Designing a minibinder against kinesin light chain

The target is kinesin light chain from Rotaria, possibly a single domain of it.

Target sequence: MRQKFLHENYLDLADSYHSIGSLHSDIVNYLKALDFYDRALKISEKTLPENHPVVAATYRDIGTVYNHMGNYSEALKFHDTALKIKENVLPDNHSDIATSCDSIGSVYNNMGNYSKALEFTIKHAK

Starting binder sequence: SRKKKKKKAEKARVKAQKILDDVSEILEEIEDDDLDDDELEELLEEAEDAADEVREIAKEIRA

This is the structural model for those sequences.
């Protein structure tokens, strides 16, 4: 029911900005992707608790864009932020936590730190 | 051919960018206006249809 979608204007708008950011990322428009993710976060901070899963998803996607850009320190920072949010609200073996660990492993792999990459992939694999 | 594939991907990216610009304008209108439920639903459906088109174009770019 899309009408209920807008009854929660700030939540729905944050999802829309997040989706646009992801579409920009898909067409390799990374700076605009980051811009729209930032817009989504600003709306989410007004309407959602800090530990909401939508906030974690946005931080994860920011980390992914930075990884694509080769900015590995920022990628790790944002992926770690997303992981910590998920760990506060999800059980330890949840698949979303494993996905975040895989993302961190990918960044370490791109950095050439293969021991850290393997560590994160194995540590949280199911 | 590689040259034909690169030119097709570039045209697809430009098309997707224009659609995303249109979607961004729709979202700004929704944010700024006091729309009734029918107007709002119509704009959201238009935006979602446009986003779906971009998703298909993105698959072509990545193929």
């Amino acid at each position: 029911m899309r009408q209920k979608f807008l009854h929660e204007n700030y939540l729905d708008l944050a999802d829309s900005y997040h989706s646009i950011g992801s579409l920009h990322s898909d067409i390799v428009n990374y700076l605009k992707a980051l811009d729209f993710y930032d817009r989504a976060l600003k709306i989410s901070e007004k309407t959602l608790p800090e530990n909401h899963p939508v906030v974690a998803a946005t931080y994860r996607d920011i980390g992914t864009v930075y990884n694509h850009m080769g900015n590995y320190s920022e990628a790790l920072k944002f992926h770690d932020t997303a992981l910590k949010i998920k760990e506060n609200v999800l059980p330890d073996n949840h698949s979303d936590i494993a996905t975040s660990c895989d993302s961190i492993g990918s960044v370490y792999n791109n950095m050439g730190n293969y021991s850290k990459a393997l560590e994160f992939t194995i540590k949280h694999a199911k | 051919s590689r040259k034909k594939k690169k030119k097709k991907a570039e045209k697809a990216r430009v098309k997707a960018q224009k659609i995303l610009d249109d979607v961004s304008e729709i979202l700004e209108e929704i944010e700024d206006d006091d729309l009734d439920d029918d107007e709002l639903e119509e704009l959201l459906e238009e935006a979602e249809d446009a986003a779906d088109e971009v998703r298909e174009i993105a698959k072509e770019i990545r193929a």

Every structure and every effect on binding described here comes from computation, not from experiment.

The first mutant changes the binder's leucine 20 to valine and arginine 62 to histidine. Leu20 rests against the target's Leu23 and His24, and Arg62 forms a salt bridge and a backbone hydrogen bond with its Asp26. Does the mutant match, exceed or fall short of the starting design? Its predicted binding falls short, and it has no reliable pose. A shorter hydrophobic side chain or a lost charge pair could be responsible. The starting design remains the template, the best design so far, on which each mutant is built.

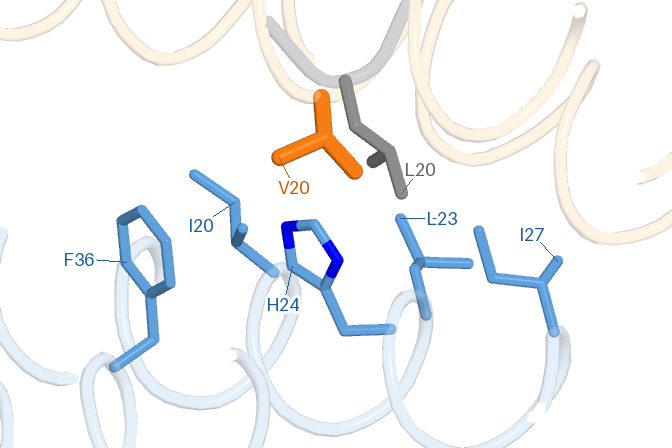
Leucine 20 (gray) to valine (orange), overlaid on the earlier pose, near target Leu23 and His24 (blue). Here and below, any dashes link polar atoms that lie close in one sampled model; a bond that most other predictions lack is treated as absent in the text.

Binder Gln17 hydrogen-bonds to target Asn29, Ser24 meets target Phe36, Ala51 grazes target Leu23, and Asp32 has no steady partner. Does changing glutamine 17 to serine, serine 24 to alanine, aspartate 32 to asparagine and alanine 51 to isoleucine help or hurt? It improves predicted binding, and all four mutations enter the template. Ser17 and Ala24 keep their partners, Asn32 stays free, and Ile51 packs against target Leu23. Added hydrophobic contact may explain the gain, though no mutation is tested alone.

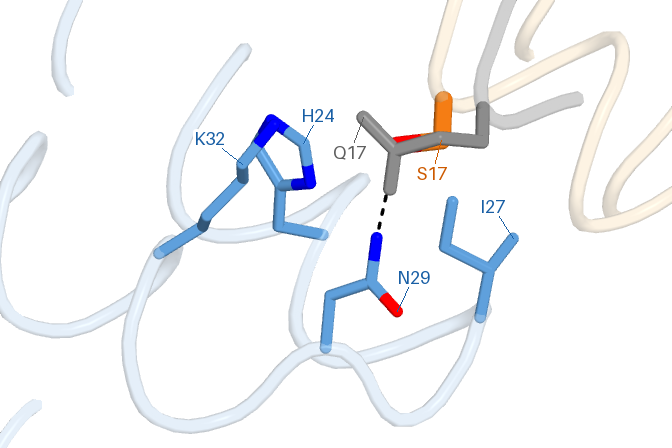
Glutamine 17 to serine, near target His24, Ile27 and Asn29.

Binder Arg13 touches target Ile27, Leu20 sits among target Ile20, Leu23 and His24, Asp34 pairs with target Arg2, and Asp37 meets target Phe5. After changing arginine 13 to methionine, leucine 20 to tyrosine, aspartate 34 to tryptophan and aspartate 37 to valine, how does the binder compare? It is predicted to bind worse than the template, and its placement is uncertain. Tyrosine may be too bulky for leucine's niche.

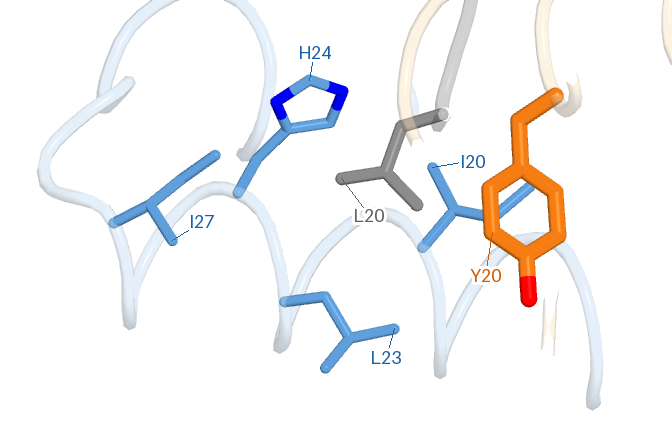
Leucine 20 to tyrosine, overlaid on the earlier pose, near target Ile20, Leu23 and His24.

Changing arginine 13 to valine and alanine 24 to isoleucine alters residues that touch target Ile27 and Phe36, respectively. Does this mutant match, exceed or trail the template? It trails in predicted binding, with no dependable pose. Both replacements are beta-branched, which helices tend to disfavor, and isoleucine may crowd the target's ring.

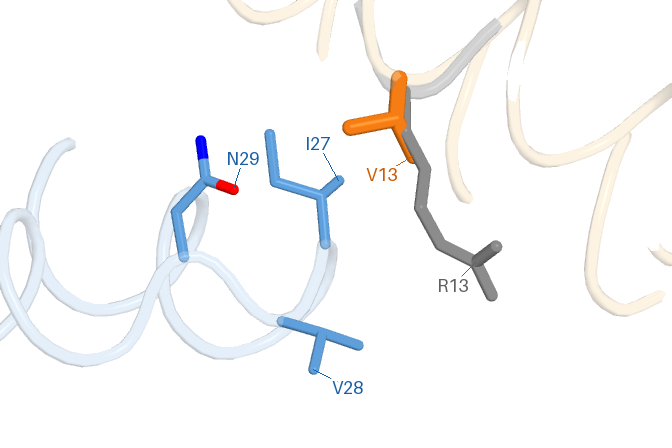
Arginine 13 to valine, overlaid on the earlier pose, near target Ile27 and Asn29.

Binder Ala16 lies against target Ile27, and Asp37 against target Phe5. Is changing alanine 16 to methionine and aspartate 37 to leucine an improvement or a liability? Neither: the prediction is neutral, and the template stays. Both new side chains keep the same partners, so their extra hydrophobic surface apparently adds little.

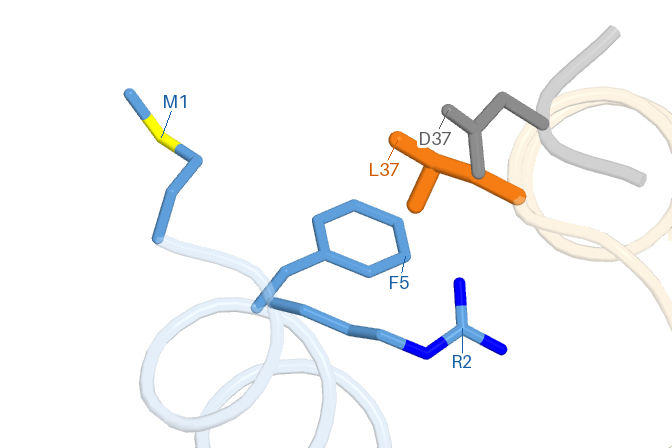
Aspartate 37 to leucine, near target Arg2 and Phe5.

Binder Leu20 contacts target Ile20, Leu23 and His24, while Leu35, in the binder's loop, brushes target Arg2. How does the binder fare after changing leucine 20 to methionine and leucine 35 to asparagine? It is expected to bind worse. No clear pose emerges, but flexible methionine may fit less snugly than leucine.

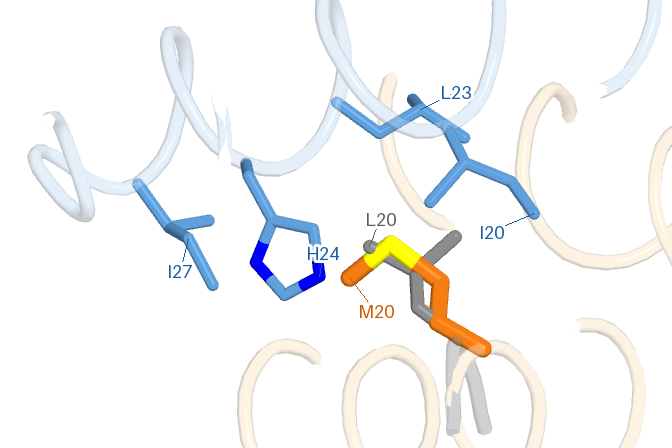
Leucine 20 to methionine, near target Ile20, Leu23 and His24.

Binder Arg13 leans on target Ile27, and Glu28 forms a salt bridge with target Arg39. Does changing arginine 13 to phenylalanine and glutamate 28 to methionine retain, raise or lower binding? Predicted binding is about retained, and the template is unchanged. In a different pose, Phe13 reaches target Ile20, Leu23, His24 and Ile27, while Met28 grazes target Tyr10. The new packing may offset the lost salt bridge.

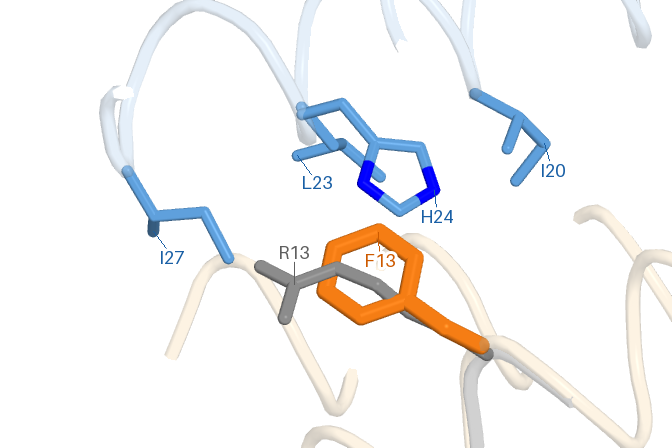
Arginine 13 to phenylalanine, with the old binder overlaid on the new pose, near target Ile20, Leu23, His24 and Ile27.

Ile30, on the binder's first helix, touches target Leu13, and Val54, on its second, touches target Leu23. Does changing isoleucine 30 to leucine and valine 54 to tryptophan help or hurt? It is a large predicted liability. There is no trustworthy pose to inspect, though tryptophan could be too big for valine's space.

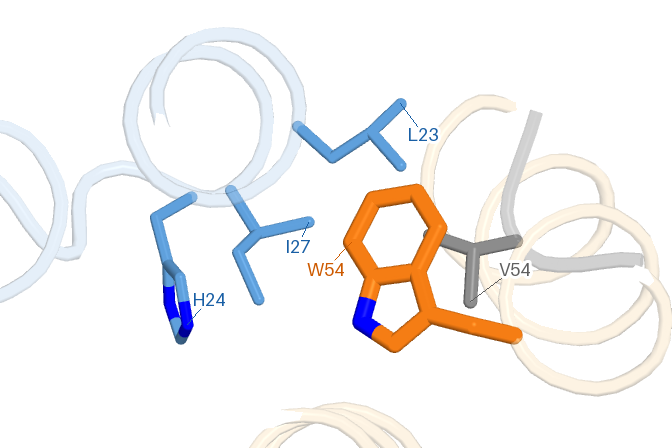
Valine 54 to tryptophan, near target Leu23, His24 and Ile27.

Binder Leu20 occupies its niche by target Leu23, Asp21 and Glu28 pair with target Lys32 and Arg39, and Arg55 skims target Ser19 and Leu23. After changing leucine 20 to asparagine, aspartate 21 to glutamate, glutamate 28 to glutamine and arginine 55 to methionine, how does binding compare? It is computed to be far worse, with no settled pose. Losing both hydrophobic packing and a charge pair is a plausible cause.

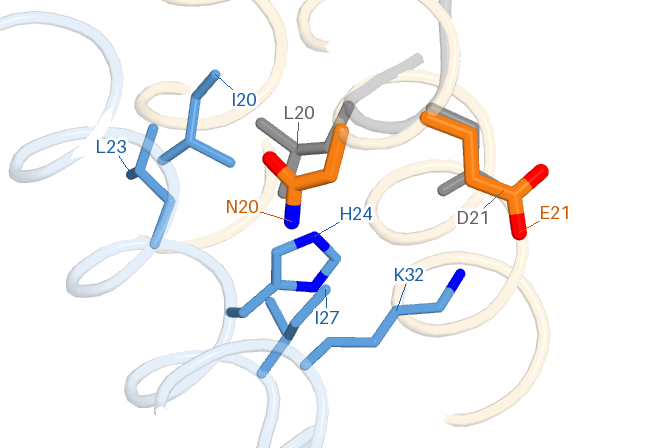
Leucine 20 to asparagine and aspartate 21 to glutamate, overlaid on the earlier pose, near target Leu23, His24 and Lys32.

Binder Asp34 forms a salt bridge with target Arg2, and Leu40 rests on target Phe5 and Asn9. Does a mutant changing aspartate 34 to tyrosine and leucine 40 to glutamate match, beat or trail the template? It roughly matches in predicted binding and is not kept. Tyr34 has no steady partner, and Glu40 only brushes target Phe5 and Leu6, suggesting that the old contacts contribute little.

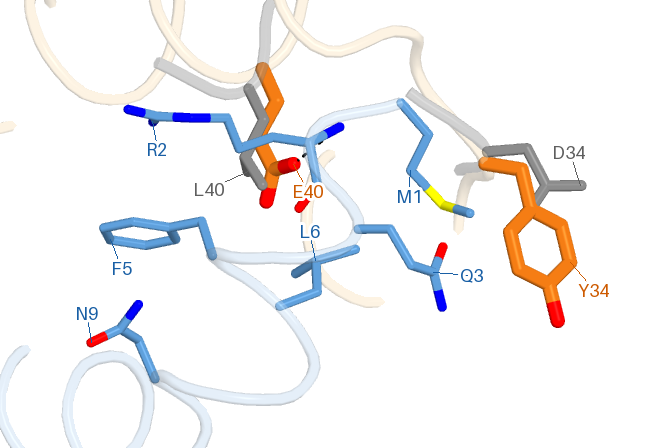
Leucine 40 to glutamate and aspartate 34 to tyrosine, near target Arg2, Phe5 and Asn9.

Binder Leu20 and Val54 both press on target Leu23. Is changing leucine 20 to glutamate and valine 54 to glycine a benefit or a liability? It is a severe liability in the prediction, and the binder cannot be placed reliably. Glutamate probably brings charge into a largely nonpolar patch, while glycine removes packing and may loosen the helix.

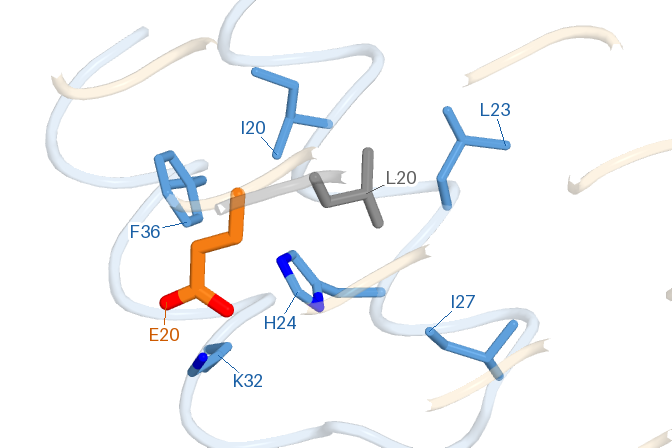
Leucine 20 to glutamate, overlaid on the earlier pose, near target Ile20, Leu23 and His24.

Binder Ile61 lightly touches target Ile27, a helical turn from the target residues around binder Leu20. How does the binder compare after changing leucine 20 to tyrosine and isoleucine 61 to valine? Its modelled binding is far worse, with no convincing pose. Both mutants carrying Tyr20 lose ground, which casts suspicion on the ring without isolating it.

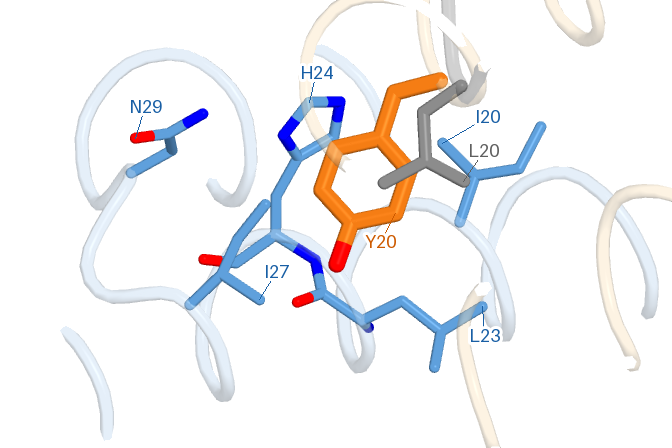
Leucine 20 to tyrosine, overlaid on the earlier pose, near target Leu23, His24 and Ile27.

Binder Leu20 meets target Ile20, Leu23 and His24, and Ile30 meets target Leu13. Does changing leucine 20 to glycine and isoleucine 30 to valine preserve, strengthen or weaken binding? It weakens predicted binding and leaves the pose unresolved. Both mutations remove nonpolar surface, which likely costs packing.

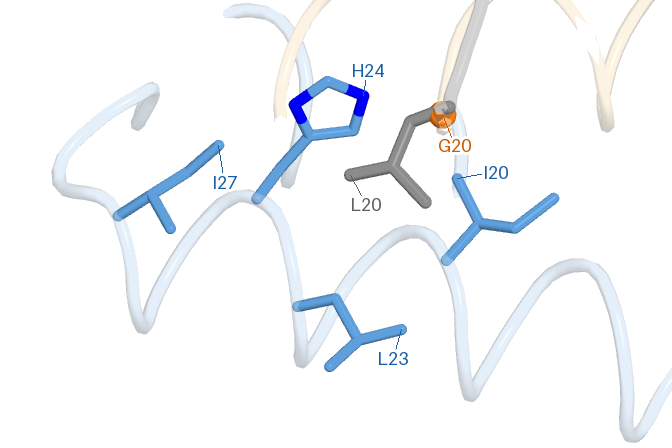
Leucine 20 to glycine, overlaid on the earlier pose, near target Ile20, Leu23 and His24.

Binder Glu28 pairs with target Arg39, and Arg55 grazes target Ser19 and Leu23. Does changing glutamate 28 to methionine and arginine 55 to leucine help or hurt? It hurts predicted binding greatly, and no reliable contacts are available to explain why. The earlier tolerance of Met28 points toward position 55, but that mutant also had Phe13 and another pose.

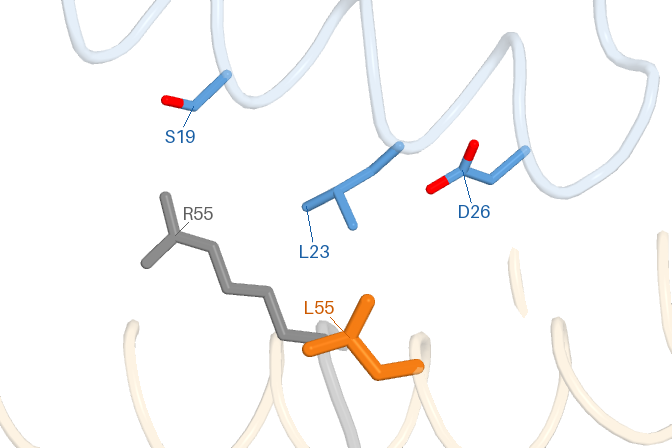
Arginine 55 to leucine, near target Ser19, Leu23 and Asp26.

On the binder's second helix, Leu40 touches target Phe5 and Asn9, and Leu44 touches the same Asn9. After changing leucine 40 to threonine and leucine 44 to phenylalanine, how does the binder compare? It is predicted to bind far better and becomes the template. Thr40 still meets target Phe5, while Phe44 spans target Asn9, Asp12 and Leu13. The broad ring probably covers more of the target helix, although threonine may also contribute.

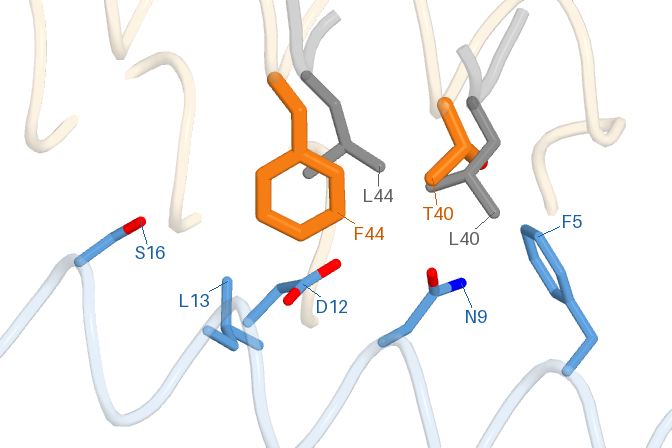
Leucine 44 to phenylalanine and leucine 40 to threonine, near target Phe5, Asn9, Asp12 and Leu13.

Binder Val23 rests on target Ile20, and Ala58 just reaches target Asp26. Does a mutant changing valine 23 to alanine and alanine 58 to valine match, exceed or fall short of the template? It exceeds the template in predicted binding and replaces it. Val58 packs against target Asp26. Binder Ala23 only grazes target Ile20 and Leu27 leaves it, but Ile51 gains contact with target Ser16 and Ile20. Trimming the first helix may let the second settle closer.

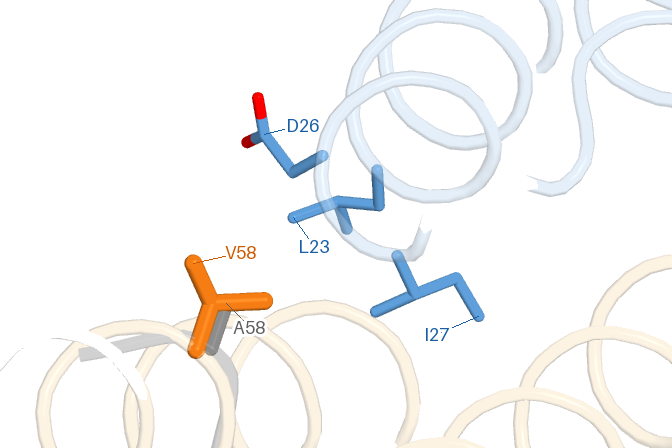
Alanine 58 to valine, near target Leu23, Asp26 and Ile27.

Binder Leu20 still sits among target Ile20, Leu23 and His24, with Ala24 against target Phe36. Is changing leucine 20 to tryptophan and alanine 24 to asparagine an improvement or a liability? It is a major predicted liability, with no dependable pose. An oversized ring and a polar amide probably both suit this hydrophobic surface poorly.

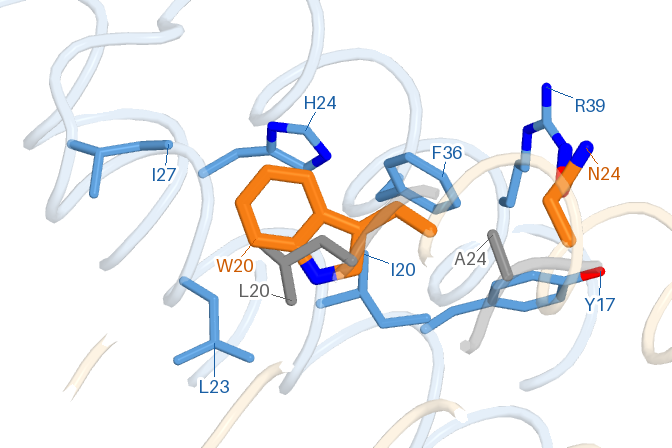
Leucine 20 to tryptophan and alanine 24 to asparagine, overlaid on the earlier pose, near target Ile20, His24 and Phe36.

The best design overall carries Ser17, Ala23, Ala24, Asn32, Thr40, Phe44, Ile51 and Val58. Its interface is modelled with confidence, and it is predicted to bind far better than the starting design.

Final binder sequence: SRKKKKKKAEKARVKASKILDDAAEILEEIENDDLDDDETEELFEEAEDAIDEVREIVKEIRA

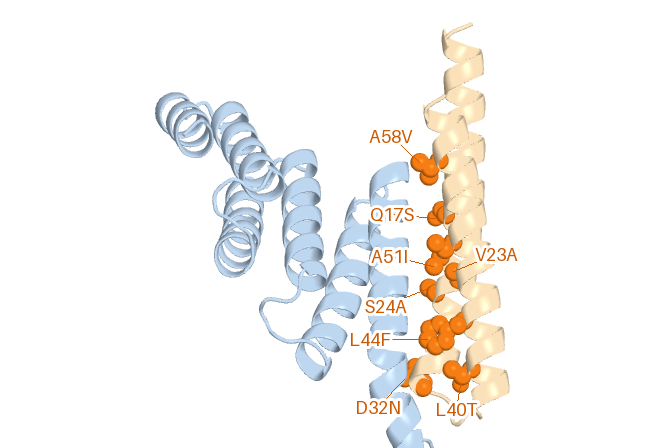
The final complex, with the target pale blue, the binder pale orange and side chains that differ from the start as orange spheres.

The predictions favor a binder that lays well-fitted hydrophobic side chains along the target's Leu13, Ile20, Leu23 and Ile27. On the binder's first helix, that means Leu20, supported by Leu27 and Ile30, with small residues at 23 and 24. On the second, it means an aromatic ring at 44 and compact aliphatic residues at 51, 54 and 58. Polar contacts border this core: binder Asp21, Glu28 and Arg62 pair with target Lys32, Arg39 and Asp26, while binder Ser17, Glu31 and Arg55 hydrogen-bond to target Asn29, Tyr17 and Ser19. Binder positions 16, 34, 37 and 40 appear more forgiving.

Above all, the predictions discourage replacing Leu20, since every mutant that does so fares worse, whether the substitute is smaller, larger, more flexible or polar. They also disfavor larger residues at 24, tryptophan or glycine at 54, and hydrophobic replacements for Arg55. Because the mutations always come in groups, each of these preferences remains an inference.